Scientist: The target is a bacterial acyl carrier protein: MKATVENVKEVIAEAEVLGDASEMKNDIPLRDQGIDSLDVVNVYLLLEEKFDIKIPDEDLSQVRTISDIVEYINKKVD

The starting binder is a nanobody: QVQLVESGGGLVQAGGSLRLSCAASGSISGARRLGWYRQAPGKQRELVAAIYGQTGTAYADSVKGRFTLSRDNAKNTVYLQMNSLKPEDTAVYYCNVYDGGEYWGQGTQVTVSS

Here is the predicted structure of the unmutated complex.
């Protein structure tokens, strides 16, 4: 399954981290947009489940923004 | 199947410390999330602390600076060091492991008296 800004924002909303993910900026790190450290853990876990991928520790620097997440996932699913 | 057994709970005075242990029946070195949840009477279970992968440690705001989560992969054990305990920390504490499936312990009671 391909990642998009829309379905990544749906995952973030499902992690119950924000009431509304539609206002999030795609190029700003999640942590700088009101997502705390426990919520980020849940986001990564839900991304792995939805897209059937694994995000190892060494790759965490590559998944800091919504744009990064989309690009990262699409490389893994290709 | 991974089985989880919590220990280290008990009764402690406010300001005291406890160390919870969670022993796993199998390897936890590849687990995607290791952590602790707690549930106070009449409340929903809440996430207290988690490790994502090997190093991504995170804590609930209510416990930051007081609780420390750690793991010992050689012993297949997760620890929660709880310092400066408050009566509002009173709950059943559950170990949680996510590794292709979600596993829970039976829980250990922590009671903090004033």
């Amino acid at each position: 399954m391909k990642a998009t800004v829309e379905n990544v924002k749906e995952v973030i909303a499902e992690a119950e981290v924000l009431g509304d993910a539609s206002e999030m900026k795609n190029d700003i790190p999640l942590r700088d947009q009101g997502i705390d450290s426990l919520d980020v853990v849940n986001v990564y876990l839900l991304l792995e489940e939805k897209f059937d991928i694994k995000i190892p520790d060494e790759d965490l620097s590559q998944v800091r923004t919504i744009s990064d997440i989309v690009e990262y996932i699409n490389k893994k699913v290709d | 199947q991974v089985q989880l057994v919590e220990s280290g709970g008990g009764l402690v005075q406010a300001g005291g410390s406890l160390r919870l242990s969670c022993a796993a029946s199998g390897s936890i070195s590849g687990a995607r999330r290791l952590g602790w949840y707690r549930q106070a009477p009449g409340k929903q279970r809440e996430l207290v602390a988690a490790i994502y992968g090997q190093t991504g440690t995170a804590y609930a705001d209510s416990v930051k600076g007081r609780f420390t989560l750690s793991r010992d992969n050689a012993k297949n054990t997760v620890y929660l060091q709880m310092n400066s305990l408050k009566p509002e920390d009173t709950a059943v504490y559950y170990c949680n492991v996510y590794d292709g499936g979600e596993y829970w312990g039976q829980g250990t009671q922590v009671t903090v008296s004033s």

Which site does it cover?

Colleague: A mostly helical face, where the target's hydrophobic L38, V41, Y44, L45 and L60 lie beside its acidic E48, E49 and D57. Every structure and binding outcome here comes from prediction, not measurement. Numbering runs sequentially along each chain, with no antibody scheme. Each candidate is compared with the template, the best design so far.

Scientist: Will the target be bound less tightly after the binder swaps Y52T and Y98T?

Colleague: Yes, less tightly, by prediction. In CDR2, Y52 lies against the target's V41, Y44 and L60 and hydrogen-bonds to E48 and the I55 backbone. In CDR3, Y98 covers target L45 and hydrogen-bonds to E49. Threonines probably cannot reach as far, and the candidate has no reliable pose.

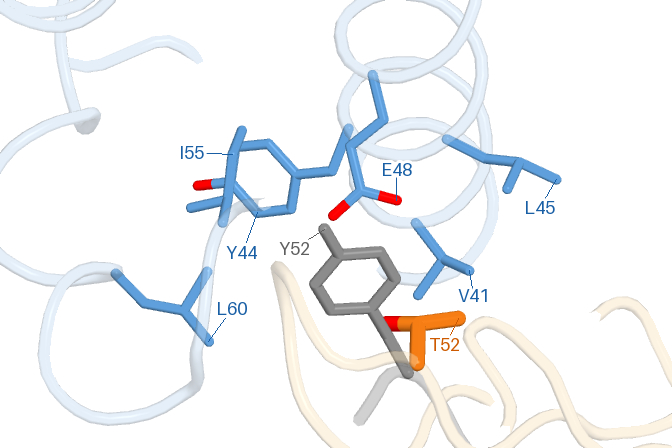
Y52T overlaid on the template's pose near target V41, Y44 and E48, with the old side chain gray, the new one orange and target residues blue. Here and below, any dashes link polar atoms that lie close in one sampled model; the text goes by what most predictions agree on, which may be fewer bonds.

Scientist: Should I prioritize R33K with G56F?

Colleague: Yes, predicted binding rises sharply, and this becomes the template. In CDR1, K33 keeps arginine's contact with target L45 and adds V41, though the hydrogen bond to N42 is missing here. In CDR2, G56 only grazes target V41, whereas F56 rests on V40, V41 and L60. Covering that hydrophobic surface plausibly helps, but neither swap is tested alone.

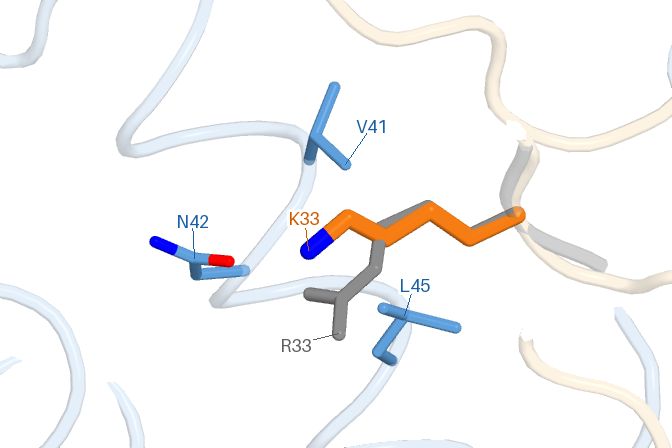
R33K beside target V41, N42 and L45.

Scientist: Are A50S and T55W likely to reinforce the interaction?

Colleague: No, it is predicted to be badly undermined. CDR2 position 50 only brushes the target either way. T55 hydrogen-bonds to target D57 through both backbone and side chain, while tryptophan keeps the backbone bond and merely leans on the acid. Losing the hydroxyl may matter, despite new hydrogen bonds from binder Y52 and F56.

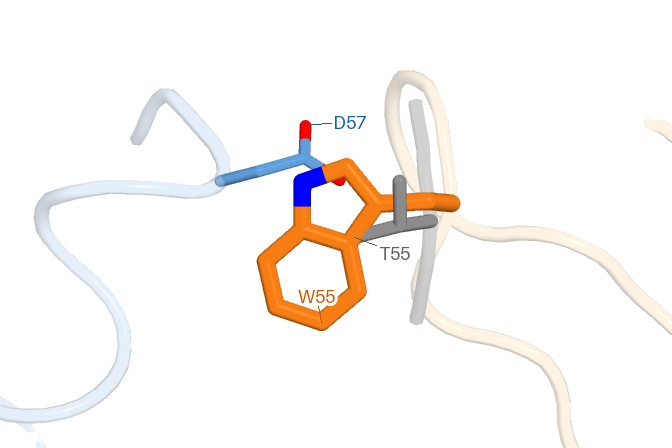
T55W beside target D57.

Scientist: Choose one label for R32D with Y98I: beneficial, detrimental or neutral.

Colleague: Strongly detrimental in the prediction, with no dependable pose. R32, in CDR1, forms a salt bridge with target E48, touches K54 and hydrogen-bonds to the I55 backbone. Aspartate would bring a like charge toward E48, and isoleucine cannot replace Y98's hydrogen bond to target E49.

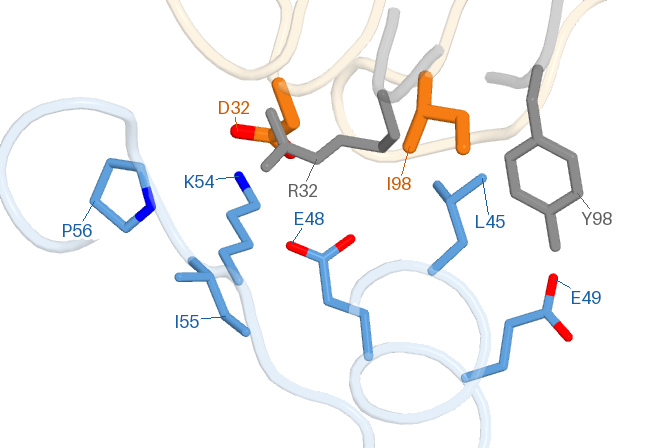
R32D and Y98I near target L45, E48, E49 and I55.

Scientist: Do T55N and A58Y weaken or strengthen binding?

Colleague: They greatly weaken predicted binding, leaving the pose uncertain. A58, in CDR2, sits against target S37 and L38, where tyrosine may be too bulky. Asparagine can hydrogen-bond, but perhaps not with the geometry T55 offers target D57.

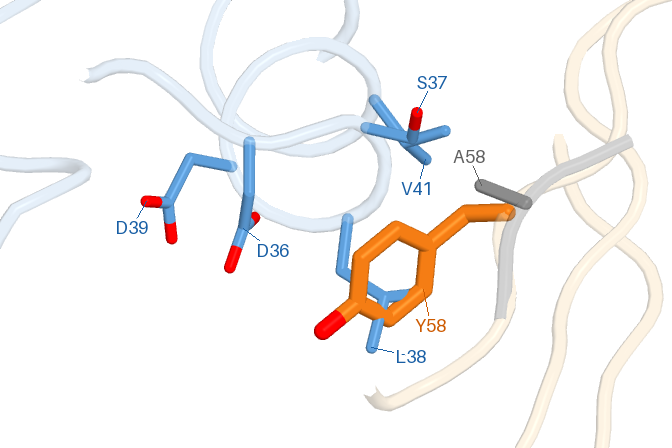
A58Y overlaid on the template's pose near target S37 and L38.

Scientist: Will the target be held less tightly after Y52L and F56R?

Colleague: Yes, far less tightly, the prediction says. Both rings over the target's V41 and L60 disappear, and no convincing pose emerges. Leucine offers less surface than tyrosine, and arginine would put a charge on a greasy patch.

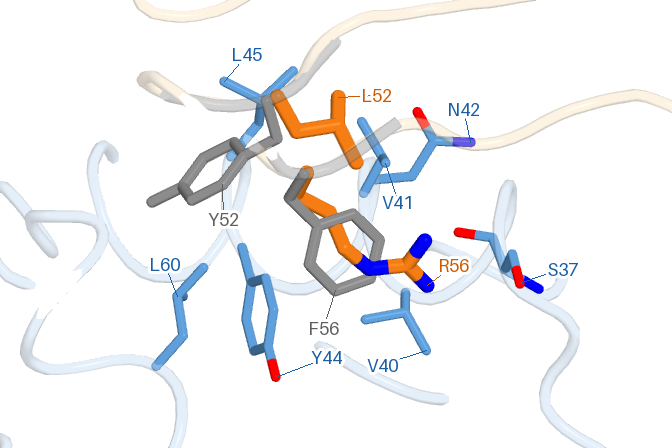
Y52L and F56R overlaid on the template's pose near target V41, Y44 and L60.

Scientist: Is L34V with Y52F worth prioritizing?

Colleague: Yes, predicted binding rises, and the template now takes both swaps. F52 gives up the hydrogen bond to target E48 but keeps tyrosine's packing and adds L45 and I55. That suggests the ring matters more than the hydroxyl. CDR1 position 34 makes no consistent target contact before or after, so any contribution is probably indirect.

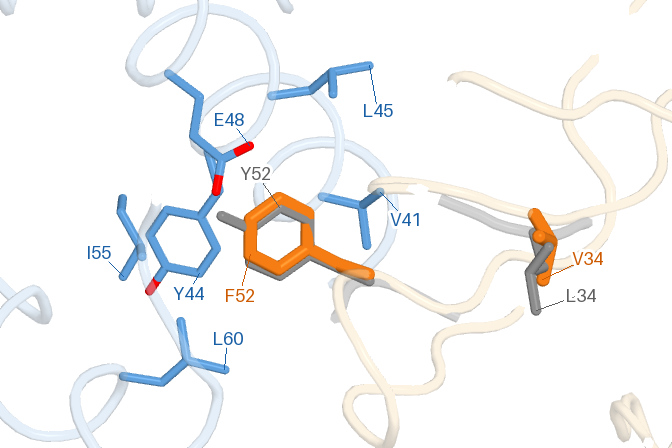
Y52F and L34V, with target V41, Y44, L45, E48, I55 and L60.

Scientist: Would A50N and Y59W reinforce the interaction?

Colleague: No, they are expected to undermine it severely. N50 now presses on target V41, while W59, in CDR2, stays marginal, as tyrosine is. Binder F52 also loses target I55. A polar amide against valine may disturb the fit, though these small changes hardly explain so large a drop.

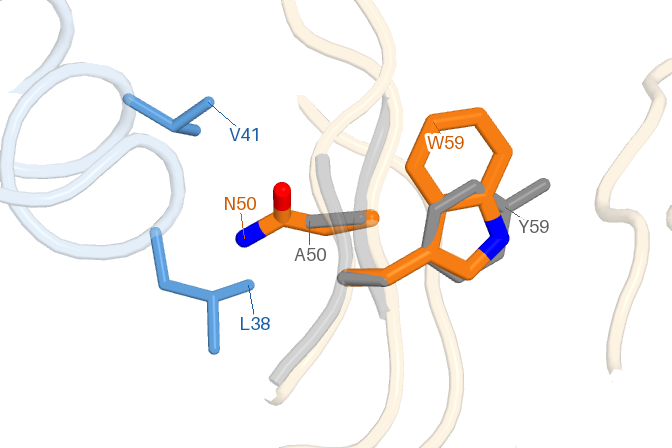
A50N and Y59W near target L38 and V41.

Scientist: Which label fits F56L with Y59P?

Colleague: Detrimental, as predicted. In this template F56 spans target V40, V41, Y44 and L60, but leucine reaches only Y44 and L60. Position 59 still just skims the target, although proline could strain the binder's backbone.

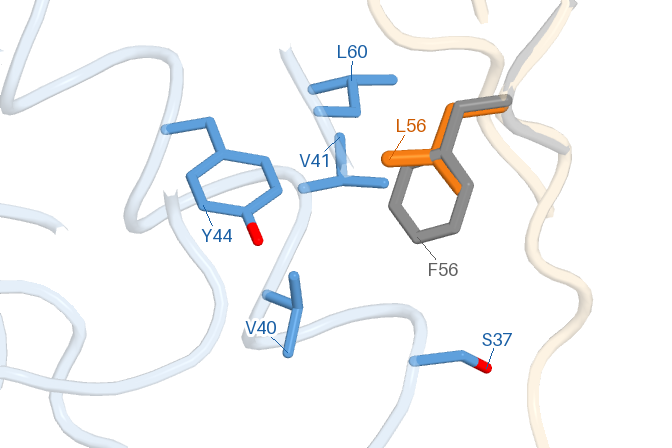
F56L near target V40, V41, Y44 and L60.

Scientist: Do F52Y and A58V strengthen or weaken binding?

Colleague: They weaken computed binding. Tyrosine regains the hydrogen bond to target E48 but loses I55. V58 adds target V41 to alanine's contacts, yet the pair still falls behind, so extra contact is no guarantee of a better fit.

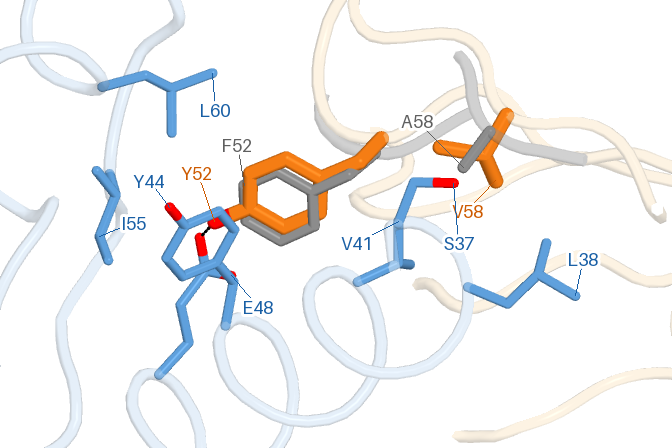
F52Y and A58V near target S37, L38, V41, E48 and I55.

Scientist: Will the grip be looser after T55D and A58H?

Colleague: Yes, much looser in the model, with no trustworthy pose. Aspartate replaces a hydrogen-bond donor with a charge likely to repel target D57. Histidine may crowd target S37 and L38, where alanine fits.

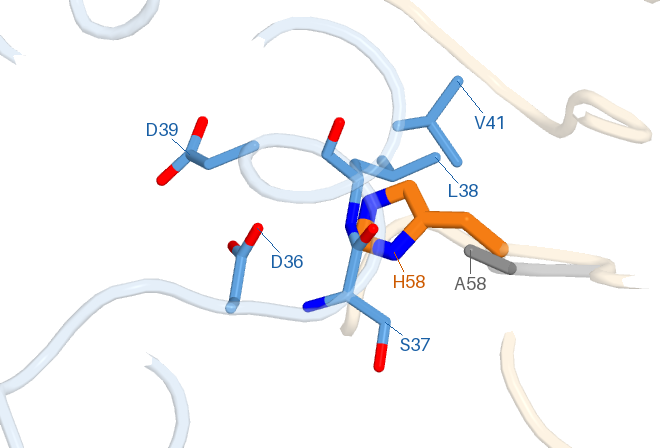
A58H overlaid on the template's pose near target S37 and L38.

Scientist: Should R32P with F52I be a priority?

Colleague: No, predicted binding falls steeply, and the candidate cannot be placed reliably. Proline removes the salt bridge to target E48 and may distort CDR1. Isoleucine lacks the broad, flat face F52 presents to the target's V41, Y44 and L45.

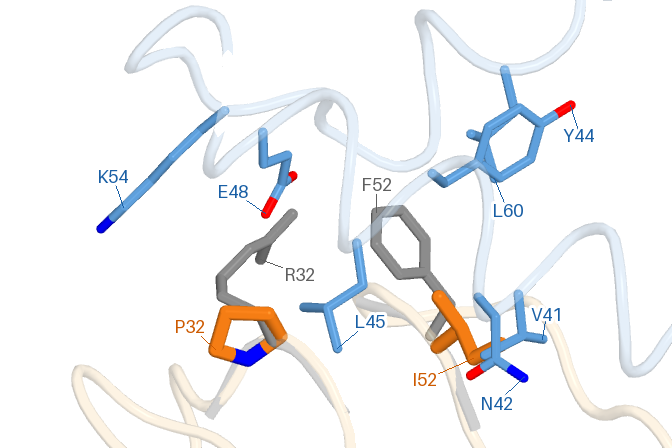
F52I and R32P overlaid on the template's pose near target Y44, L45, E48 and K54.

Scientist: Is the interaction likely to be reinforced by T55R and Y98F?

Colleague: No, the prediction has it heavily undermined and the pose unresolved. Arginine complements target D57 in charge but may be too long to replace threonine there. F98 retains a ring but lacks the hydroxyl that bonds to target E49. Either loss could be responsible.

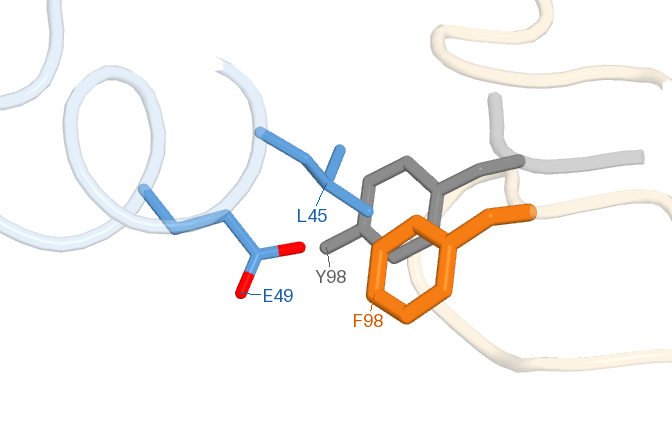
Y98F beside target L45 and E49.

Scientist: How would you label K33H with F52Y?

Colleague: Highly detrimental to predicted binding. In this template K33 touches target V41 and L45 and does hydrogen-bond to N42, whereas the shorter histidine keeps only L45. Y52 recovers its bond to target E48 but loses L45 and I55. Binder R32 gains packing against E48, apparently too little to compensate.

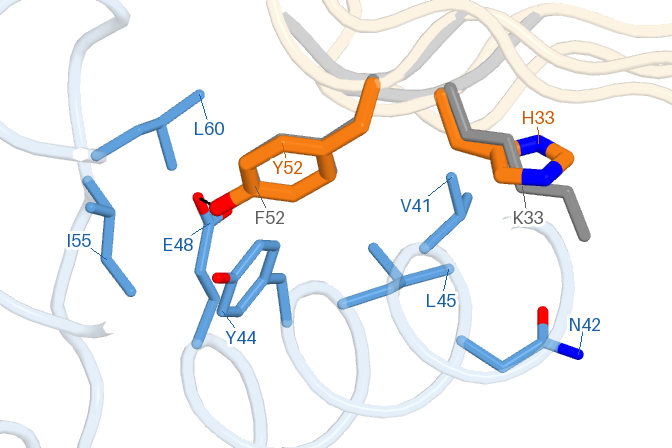
F52Y and K33H near target V41, N42, L45, E48 and I55.

Scientist: Do R32M and T55H weaken or strengthen binding?

Colleague: They weaken it greatly, by prediction, and no firm pose remains. Methionine is long like arginine but cannot form a salt bridge with target E48. Histidine probably cannot mimic threonine's close hydrogen bond to target D57.

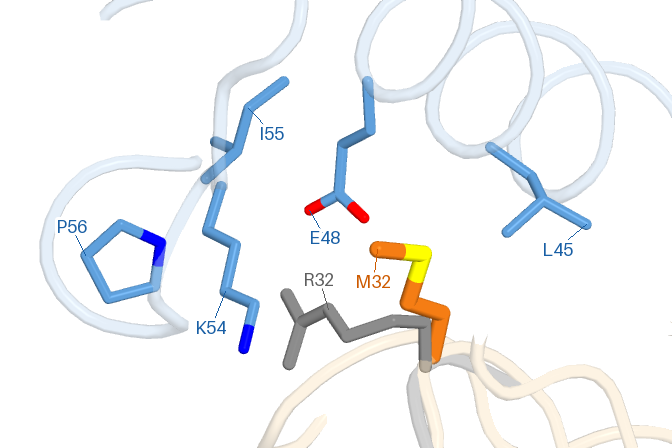
R32M overlaid on the template's pose near target E48, K54 and I55.

Scientist: Will the target be bound less tightly after R32Q and F52I?

Colleague: Yes, predicted binding is far weaker, and the pose is doubtful. Glutamine can donate hydrogen bonds but has no charge for target E48. Isoleucine again removes the central ring, so the effect at position 32 cannot be separated out.

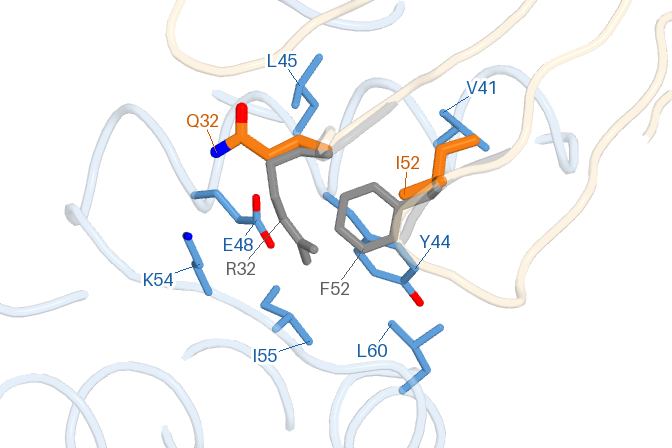
F52I and R32Q overlaid on the template's pose near target V41, Y44, E48 and I55.

Scientist: Should I prioritize T55V with F56I?

Colleague: No, expected binding drops sharply. Valine has threonine's shape without its hydroxyl, and both hydrogen bonds to target D57 vanish. I56 keeps only target L60 from phenylalanine's patch, and binder F52 loses target I55. Polar anchoring and hydrophobic coverage seem to suffer together.

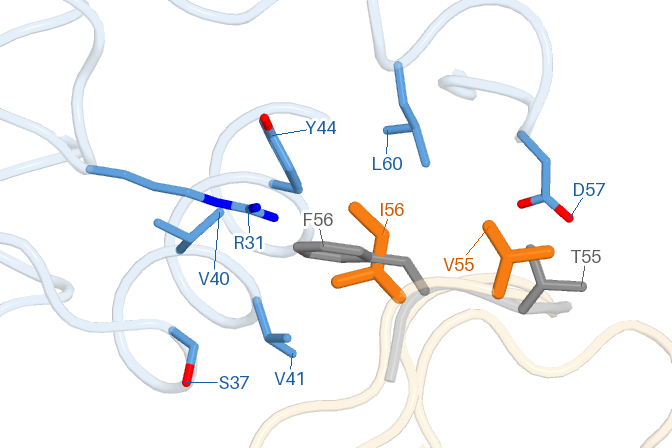
F56I and T55V near target V40, V41, Y44, D57 and L60.

Scientist: Which design comes out best overall?

Colleague: The template carrying R33K, L34V, Y52F and G56F. Its predicted binding is far better than the starting design's, with moderate confidence in the interface. Its sequence is: QVQLVESGGGLVQAGGSLRLSCAASGSISGARKVGWYRQAPGKQRELVAAIFGQTFTAYADSVKGRFTLSRDNAKNTVYLQMNSLKPEDTAVYYCNVYDGGEYWGQGTQVTVSS

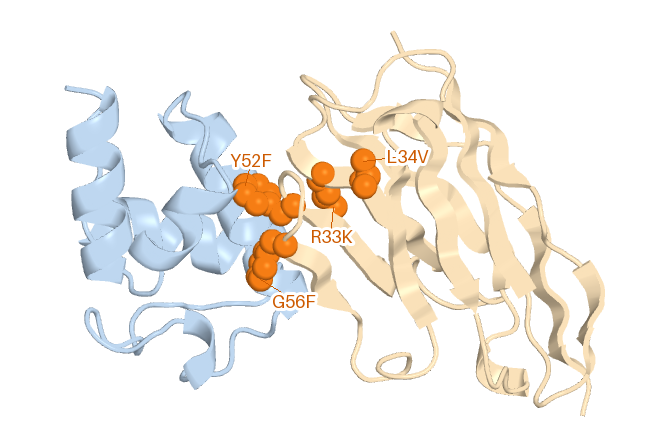
The final complex, with the target pale blue, the binder pale orange and side chains that differ from the start as orange spheres.

Scientist: So what does this target want from a binder?

Colleague: The predictions favor aromatic rings at binder positions 52 and 56, ideally phenylalanine, covering the target's hydrophobic patch around V41, Y44 and L60. Around them they favor polar anchors: binder R32 for target E48, K33 for N42, T55 and the Q54 backbone for D57, and Y98 for E49. Near target L38, they favor keeping the binder's framework L47 and the small A50 and A58.

They disfavor aliphatic replacements for the rings, charge on the hydrophobic patch, acids facing the target's acids, bulk at binder position 58 and loss of the anchors. Because every swap comes paired with another, these preferences for individual positions remain inferences.